Designing a nanobody against ComFB

A methionine on a helix of ComFB, a competence protein from Anaerosolibacter, sits in the middle of the binding site, with hydrophobic neighbors close by and charged residues around them. Every structure and every change in binding described here is computed, not measured.

Target: MTIQNYTEVLVAEVMMEYMKHYGLDGDENRKADVLATVLNKLPQRYFLSTSSEGEKKAFLLDKQLRMKALIEIASAVADIGK

Starting nanobody: QVQLQESGGGLVQAGGSLRLSCAASGRRFILYAMGWFRQAPGKEREFVATISPGGLSTYYTDSVKGRFTISRDNAKNTVYLQMNSLKPDDTAVYYCAAVSFFNFRSRRPETYAYWGQGTQVTVSS

A model of the two together, with the target as the first chain:
Amino acid sequence: MTIQNYTEVLVAEVMMEYMKHYGLDGDENRKADVLATVLNKLPQRYFLSTSSEGEKKAFLLDKQLRMKALIEIASAVADIGK
Amino acid sequence: QVQLQESGGGLVQAGGSLRLSCAASGRRFILYAMGWFRQAPGKEREFVATISPGGLSTYYTDSVKGRFTISRDNAKNTVYLQMNSLKPDDTAVYYCAAVSFFNFRSRRPETYAYWGQGTQVTVSS
């Protein structure tokens, strides 16, 4: 049985866009620390078995949550040493 | 650890179509970017396409743009490569691969952590 926190997927998508525009310096540990910091500041989101694929896609495209994720990414990048 | 198995290869005439599938198993498949590479005899393994974890972004090598479409169905843990307007130059073993989303834009095989065993695509003239 596998359940998935869709906030992790959303953050991955937003992080990829952030890196496309600004890059992300550092080794794998720094990247992991940025990711962990961001995920700890965002609400988790698990979907029930009754949820549609359309609901999951709509969540990934939620503009307010994506903006919050971007802000938290930029903040974590600024705060976590290279 | 992610395990990958390709299917759907075969022999097809030029101008034809094939759809490759890559079944994935293992922890947290949805958090990986997924890609397709190909290797013709005597050549290096070359990048074909990648798709982001949520399926929102795709990249293609220039020679397949407009002809190939990568997609993923995260409910089925499966990645697809729809290949249309096939040419003899597309003949190769096609490999499914997984990479950390931090390396989504990489076209280098050595950055990809997990690989399938490959499926043969042969395009006759």
């Amino acid at each position: 049985m596998t359940i998935q926190n869709y906030t992790e997927v959303l953050v991955a998508e937003v992080m990829m866009e952030y890196m496309k525009h600004y890059g992300l310096d550092g080794d794998e540990n720094r990247k992991a620390d940025v990711l962990a910091t961001v995920l700890n500041k965002l609400p988790q989101r698990y979907f029930l078995s009754t949820s549609s694929e359309g609901e999951k896609k709509a969540f990934l495209l939620d503009k307010q949550l994506r903006m919050k994720a971007l802000i938290e990414i930029a903040s974590a990048v600024a705060d976590i040493g290279k | 650890q992610v395990q990958l198995q390709e299917s759907g290869g075969g022999l097809v005439q030029a101008g034809g179509s094939l759809r490759l599938s890559c079944a994935a198993s293992g922890r947290r498949f949805i958090l990986y970017a997924m890609g397709w590479f190909r290797q013709a005899p005597g050549k290096e393994r070359e990048f074909v396409a990648t798709i982001s974890p949520g399926g929102l972004s795709t990249y293609y090598t220039d020679s397949v743009k407009g002809r190939f479409t990568i997609s993923r169905d995260n409910a089925k843990n499966t990645v697809y490569l729809q290949m249309n307007s096939l040419k003899p130059d597309d003949t190769a073993v096609y490999y499914c691969a997984a990479v950390s989303f931090f390396n989504f834009r990489s076209r280098r095989p050595e950055t990809y952590a997990y690989w399938g065993q490959g499926t043969q695509v042969t395009v006759s003239s």

Numbering runs sequentially along each chain, without an antibody scheme. At the start, the binder's CDR2 and CDR3 loops meet over that methionine, target Met16, while CDR1 lies against target Glu8 and Val9. Each design alters the parent sequence, meaning the best one so far, and all replacements are in the binder.

Design 1. In simulations, the p.Leu56Ile, p.Ser57Ile variant binds about as favorably as the parent sequence. Ile56 keeps leucine's contacts with target Glu13 and Leu61 and adds Lys57 and Leu60, while Ile57 rests on target Glu17, which serine only grazed. This part of CDR2 seems to tolerate branched hydrophobic side chains, but neither replacement is kept.

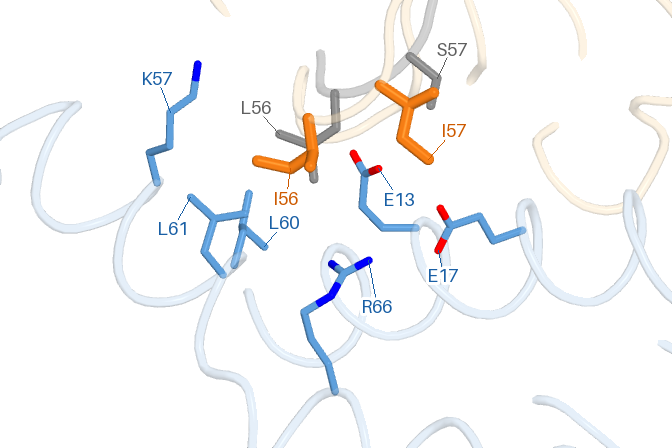
Replacements p.Leu56Ile and p.Ser57Ile near target Glu13, Glu17 and Leu61, with old side chains gray, new ones orange and target residues blue. Only one of the repeated predictions is pictured each time, with dashes for its possible hydrogen bonds; the text follows the consensus of the predictions, so the two can differ.

Design 2. After p.Ser52Asp and p.Pro53Tyr, the binder shows a large loss in predicted affinity. Binder Ser52 hydrogen-bonds to target Glu13, and both original residues touch Met16. The variant cannot be placed reliably, but aspartate may repel Glu13, and tyrosine may crowd the helix.

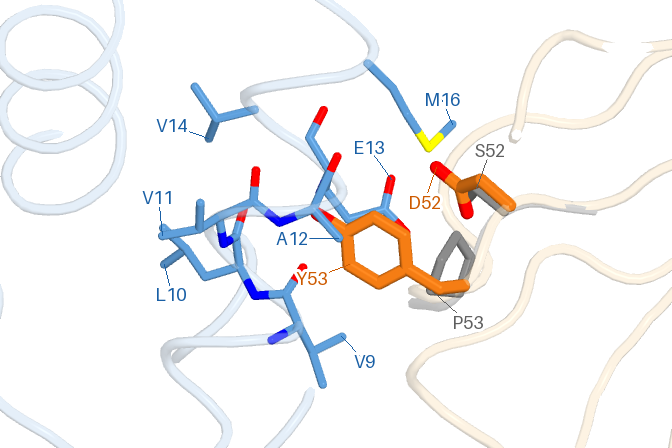
Replacements p.Ser52Asp and p.Pro53Tyr overlaid on the parent's pose, near target Glu13 and Met16.

Design 3. The p.Leu31Phe, p.Tyr59Ile mutant should bind about as avidly as the parent sequence, which stays. In CDR1, Phe31 still touches target Glu8 but trades Val9 for Leu35, plausibly an even hydrophobic exchange. Binder Tyr59 only brushed target Lys20, so little is lost when isoleucine makes no lasting contact.

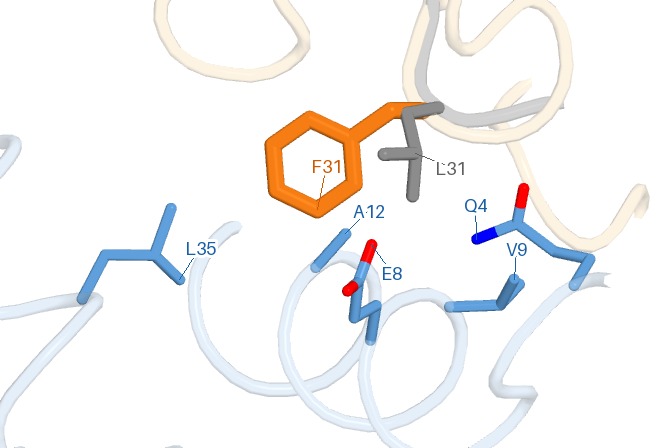
Replacement p.Leu31Phe beside target Glu8, Val9 and Leu35.

Design 4. Together, p.Ser57Arg and p.Arg105Leu are unfavorable for predicted binding. Arg57, like serine, only skims target Glu13 and Glu17, forming no salt bridge. In CDR3, Leu105 removes a positive charge near target Lys20 but finds no steady partner. These contacts do not explain the loss.

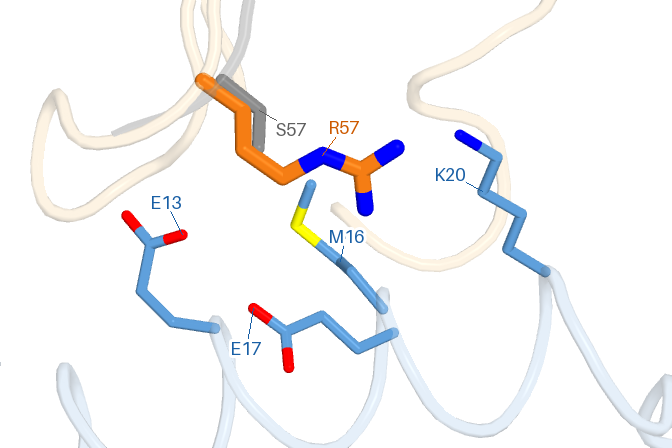
Replacement p.Ser57Arg near target Glu13 and Glu17.

Design 5. The p.Tyr59Phe, p.Phe101Arg variant shows greatly reduced binding in the model. Binder Phe101 normally covers a hydrophobic patch of target Ala12, Met15, Met16 and Leu35, whereas Tyr59 is peripheral. No dependable pose emerges, and putting a charge on that patch is the likelier cause.

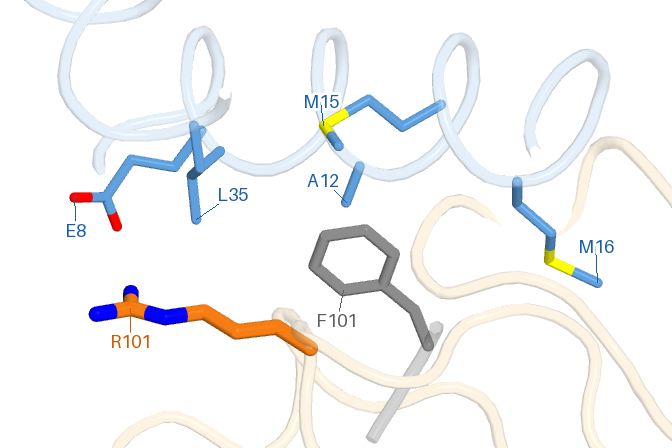
Replacement p.Phe101Arg at target Ala12, Met15, Met16 and Leu35.

Design 6. Following p.Arg28Asn, p.Pro53Tyr and p.Leu56Asn, the binder is expected to bind far less tightly. The original residues supply a salt bridge to target Glu8, contact with Met16, and contact with Glu13 and Leu61, respectively. With all three changed and the pose uncertain, none can be singled out.

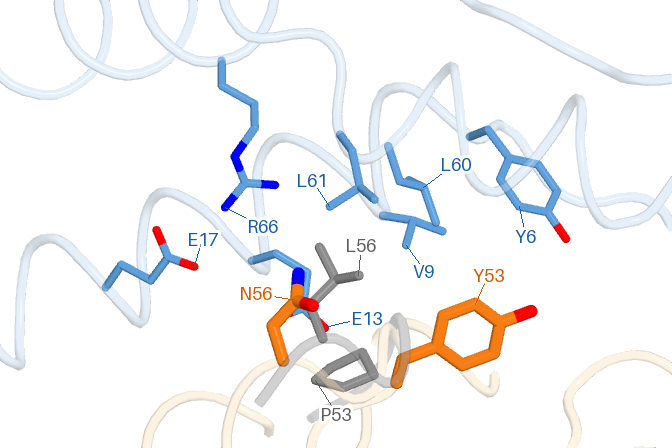
Replacements p.Pro53Tyr and p.Leu56Asn near target Glu13 and Leu61.

Design 7. In the simulated complex, the p.Leu31Asn, p.Phe102Lys variant binds far less favorably than the parent sequence. Asn31 lets go of target Glu8 and Val9. Lys102 merely grazes target Leu35, where phenylalanine lay against Met15, Met19, Leu24 and Lys31. Binder Arg28 also loses its salt bridge. Polar side chains appear to serve these largely hydrophobic contacts poorly.

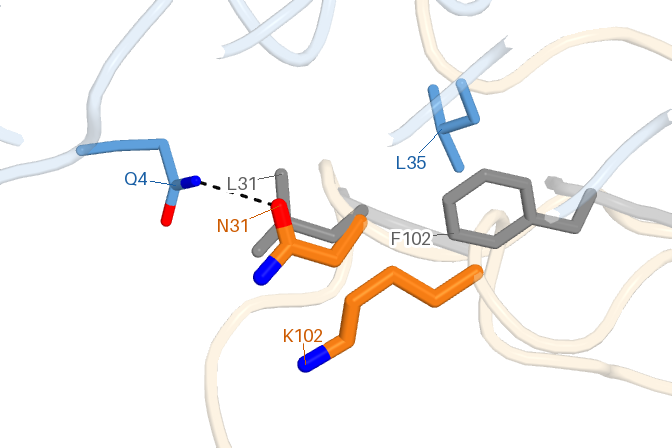
Replacements p.Leu31Asn and p.Phe102Lys near target Gln4 and Leu35, with the old binder overlaid on the new pose.

Design 8. After p.Phe101Arg and p.Arg105Lys, predicted affinity falls sharply, and the model finds no convincing complex. Lysine preserves the charge at binder position 105, so suspicion again falls on arginine displacing the ring from the patch around target Met15 and Met16.

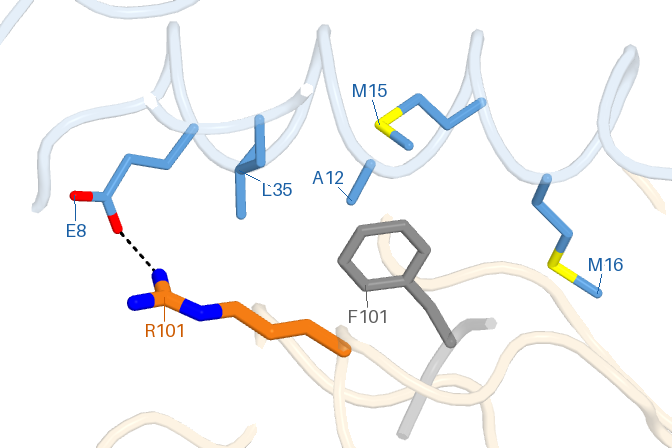
Replacement p.Phe101Arg facing target Met15, Met16 and Leu35.

Design 9. The p.Leu31Phe, p.Ser57Pro mutant should bind much less avidly than the parent sequence. Its contacts cannot be read with confidence. Since Phe31 is tolerated in design 3, proline is the stronger suspect: it restricts the backbone and may distort CDR2 beside target Glu13.

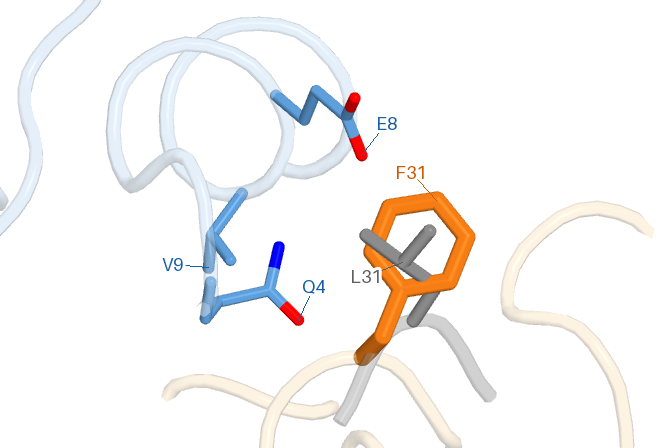
Replacement p.Leu31Phe near target Gln4, Glu8 and Val9.

Design 10. The combination of p.Leu56Val, p.Phe102Leu and p.Phe104Tyr is favorable for predicted binding. Val56 retains target Glu13 and Leu61 and adds a backbone hydrogen bond to Glu13. Leu102 leaves phenylalanine's methionine contacts to lie against target Lys31 and Ala32, while Tyr104 covers Met19 as well as Met16. Both make backbone hydrogen bonds to Lys31, and binder Arg105 now bonds to the backbone of target Gly26. CDR3 seems better seated, though credit cannot be divided. This becomes the parent sequence.

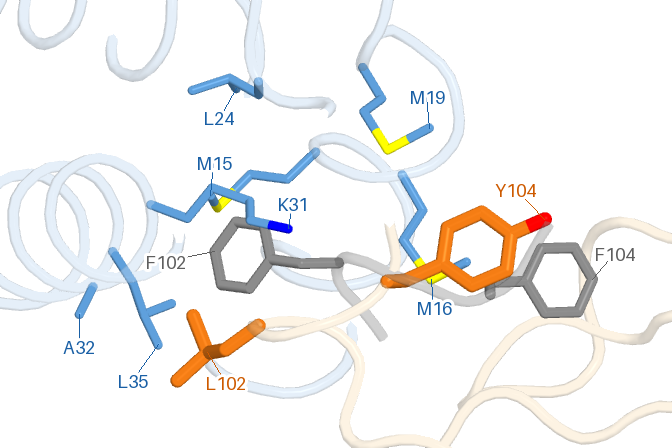
Replacements p.Phe102Leu and p.Phe104Tyr among target Met16, Met19, Lys31 and Ala32.

Design 11. The p.Asn103Lys, p.Thr111Ser variant shows improved binding in the model. Binder Asn103 hardly reached target Glu28, but the longer, positive lysine forms a salt bridge with it. Binder Phe101 also gains a backbone hydrogen bond to target Lys31. Position 111 makes no steady contact either way, so lysine probably drives the gain. Both replacements carry forward.

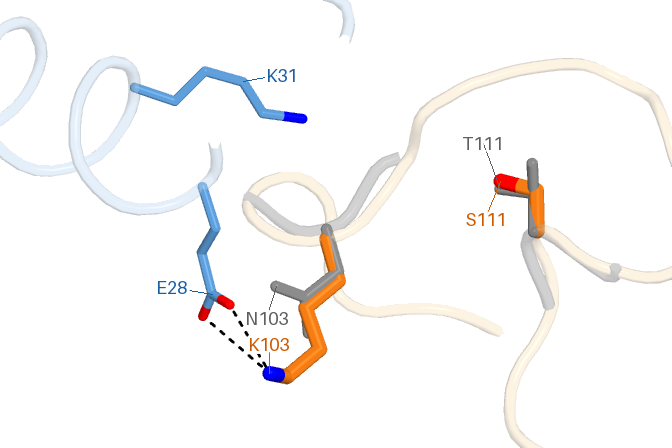
Replacements p.Asn103Lys and p.Thr111Ser, with target Glu28 and Lys31.

Design 12. Following p.Gly54Asn and p.Ser57Asn, the binder is predicted to bind far less tightly than the new parent sequence. Binder Gly54 hydrogen-bonds to target Glu13 through its backbone, and a side chain may disturb that turn. Without a trustworthy pose, this remains conjecture.

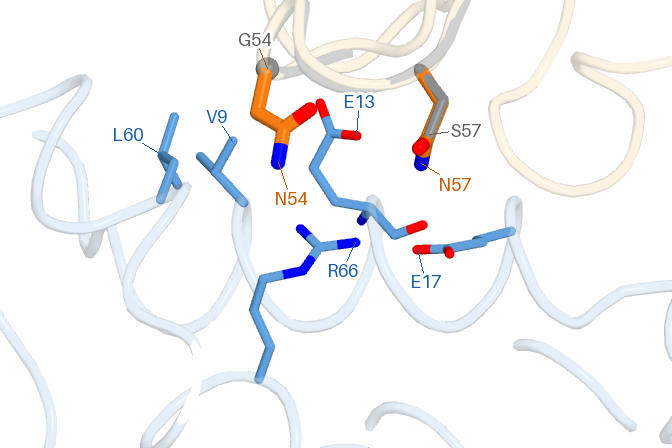
Replacements p.Gly54Asn and p.Ser57Asn overlaid on the parent's pose, near target Glu13 and Glu17.

Design 13. In simulations, the p.Ser52Met, p.Phe101Gln variant binds much less favorably than the parent sequence. Met52 touches target Glu13 without serine's hydrogen bond, and binder Gly54 and Gly55 lose their bonds to it too. Gln101 still reaches target Ala12, Met16 and Leu35, but loses Met15 and the bond to Lys31. A polar amide is probably a poor substitute for the ring, though both loops suffer.

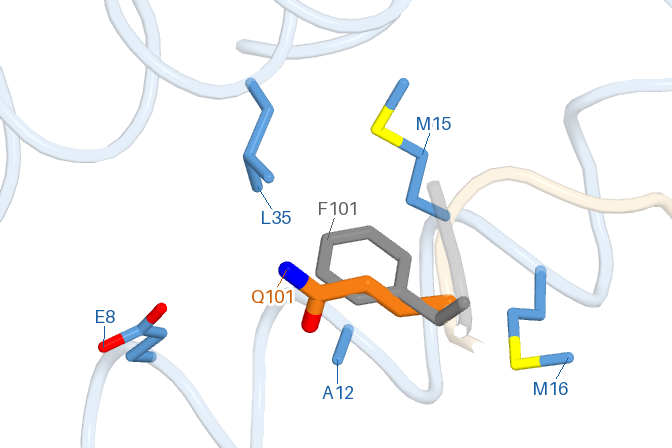
Replacement p.Phe101Gln at target Ala12, Met15, Met16 and Leu35.

Design 14. After p.Gly55Met and p.Leu102Met, the binder loses predicted affinity. Met55 exchanges glycine's backbone bond to target Glu13 for contact with Lys57. Met102 keeps leucine's contacts and adds target Glu28, but binder Phe101 slips off Leu35. Those losses may outweigh the gains, which include new bonds from binder Ser57 to Glu13.

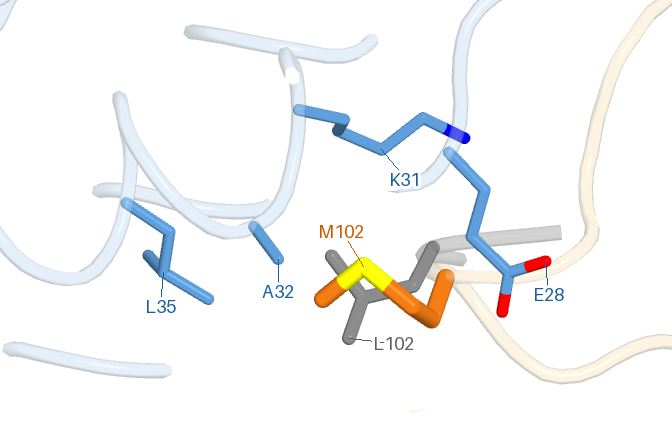
Replacement p.Leu102Met beside target Glu28, Lys31 and Ala32.

Design 15. The p.Leu102Gln, p.Lys103His mutant should bind far less avidly than the parent sequence. Gln102 loses target Ala32 and the backbone bond to Lys31, which it now scarcely reaches. His103, usually uncharged, offers target Glu28 a hydrogen bond in place of a salt bridge. Binder Phe101 also leaves Met16, suggesting that CDR3 loosens more widely.

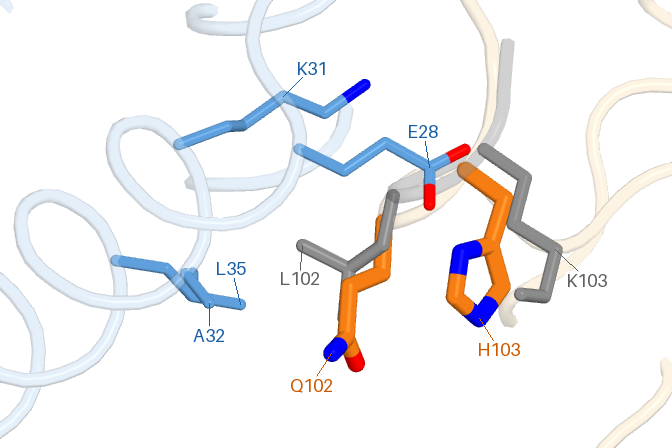
Replacements p.Leu102Gln and p.Lys103His near target Glu28, Lys31 and Ala32.

Design 16. Combining p.Ser52Asn, p.Ser57Ala and p.Phe101Arg is strongly unfavorable for predicted binding. As in the earlier Arg101 designs, the binder has no reliable placement. Charge on the hydrophobic patch is again a plausible cause, although replacing the serines near target Glu13 may contribute.

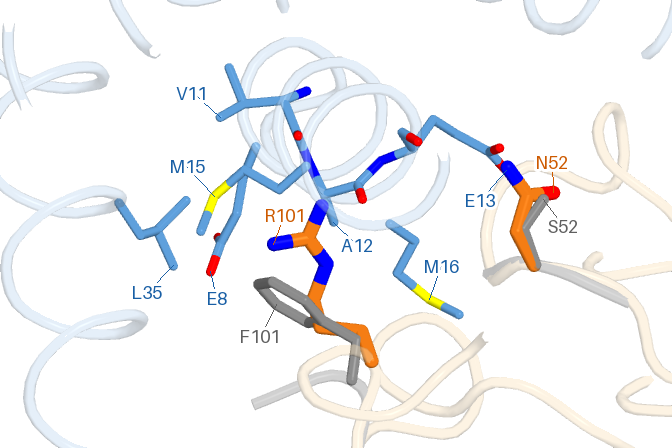
Replacements p.Ser52Asn and p.Phe101Arg overlaid on the parent's pose, near target Glu13, Met15 and Met16.

Design 17. The p.Arg28Ser, p.Ser52Tyr variant shows improved computed binding. Ser28 gives up the salt bridge to target Glu8. Tyr52 trades serine's hydrogen bond for broad contact with target Glu13, Met16 and Glu17. Binder Gly54 loses its bond to Glu13, but Ser57 now hydrogen-bonds to both glutamates, and Val56 reaches target Arg66. The ring's coverage of the helix likely outweighs the lost bonds, and both replacements are kept.

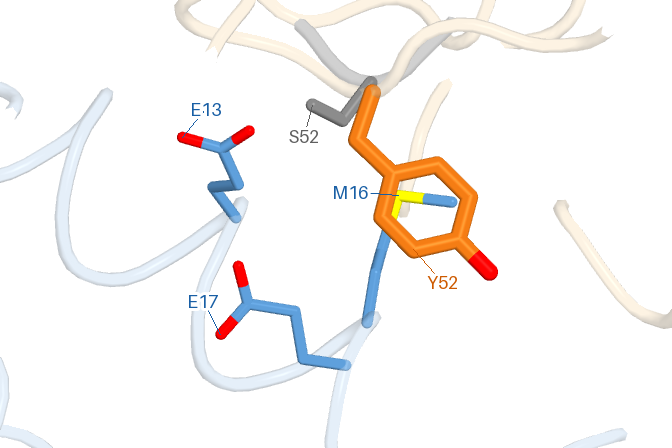
Replacement p.Ser52Tyr against target Glu13, Met16 and Glu17.

Design 17 is the best overall, with a confidently modelled interface and far better predicted binding than the start. It carries p.Arg28Ser, p.Ser52Tyr, p.Leu56Val, p.Phe102Leu, p.Asn103Lys, p.Phe104Tyr and p.Thr111Ser.

Final nanobody: QVQLQESGGGLVQAGGSLRLSCAASGRSFILYAMGWFRQAPGKEREFVATIYPGGVSTYYTDSVKGRFTISRDNAKNTVYLQMNSLKPDDTAVYYCAAVSFLKYRSRRPESYAYWGQGTQVTVSS

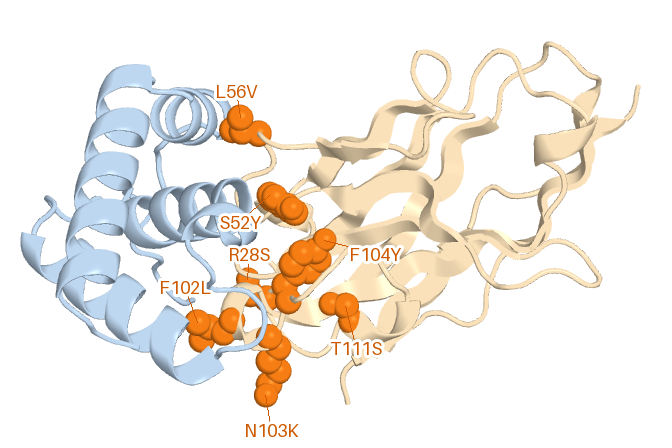
The final complex, with the target pale blue, the binder pale orange and side chains that differ from the start as orange spheres.

The predictions favor a binder that surrounds target Met16 with rings: Phe101 on the patch shared with Ala12, Met15 and Leu35, Tyr104 toward Met19, and Tyr52 along Glu13 and Glu17. They favor hydrophobic side chains at binder positions 31, 56 and 102, and lysine at 103 opposite target Glu28. Backbone hydrogen bonds tie CDR2 to target Glu13 and CDR3 to Lys31, while the salt bridge to Glu8 appears dispensable.

They argue against charged or polar side chains at binder positions 101 and 102, aspartate at 52, tyrosine at 53, proline at 57, and replacing the glycines at 54 and 55. Because every design changes several residues, each of these preferences is an inference from combinations.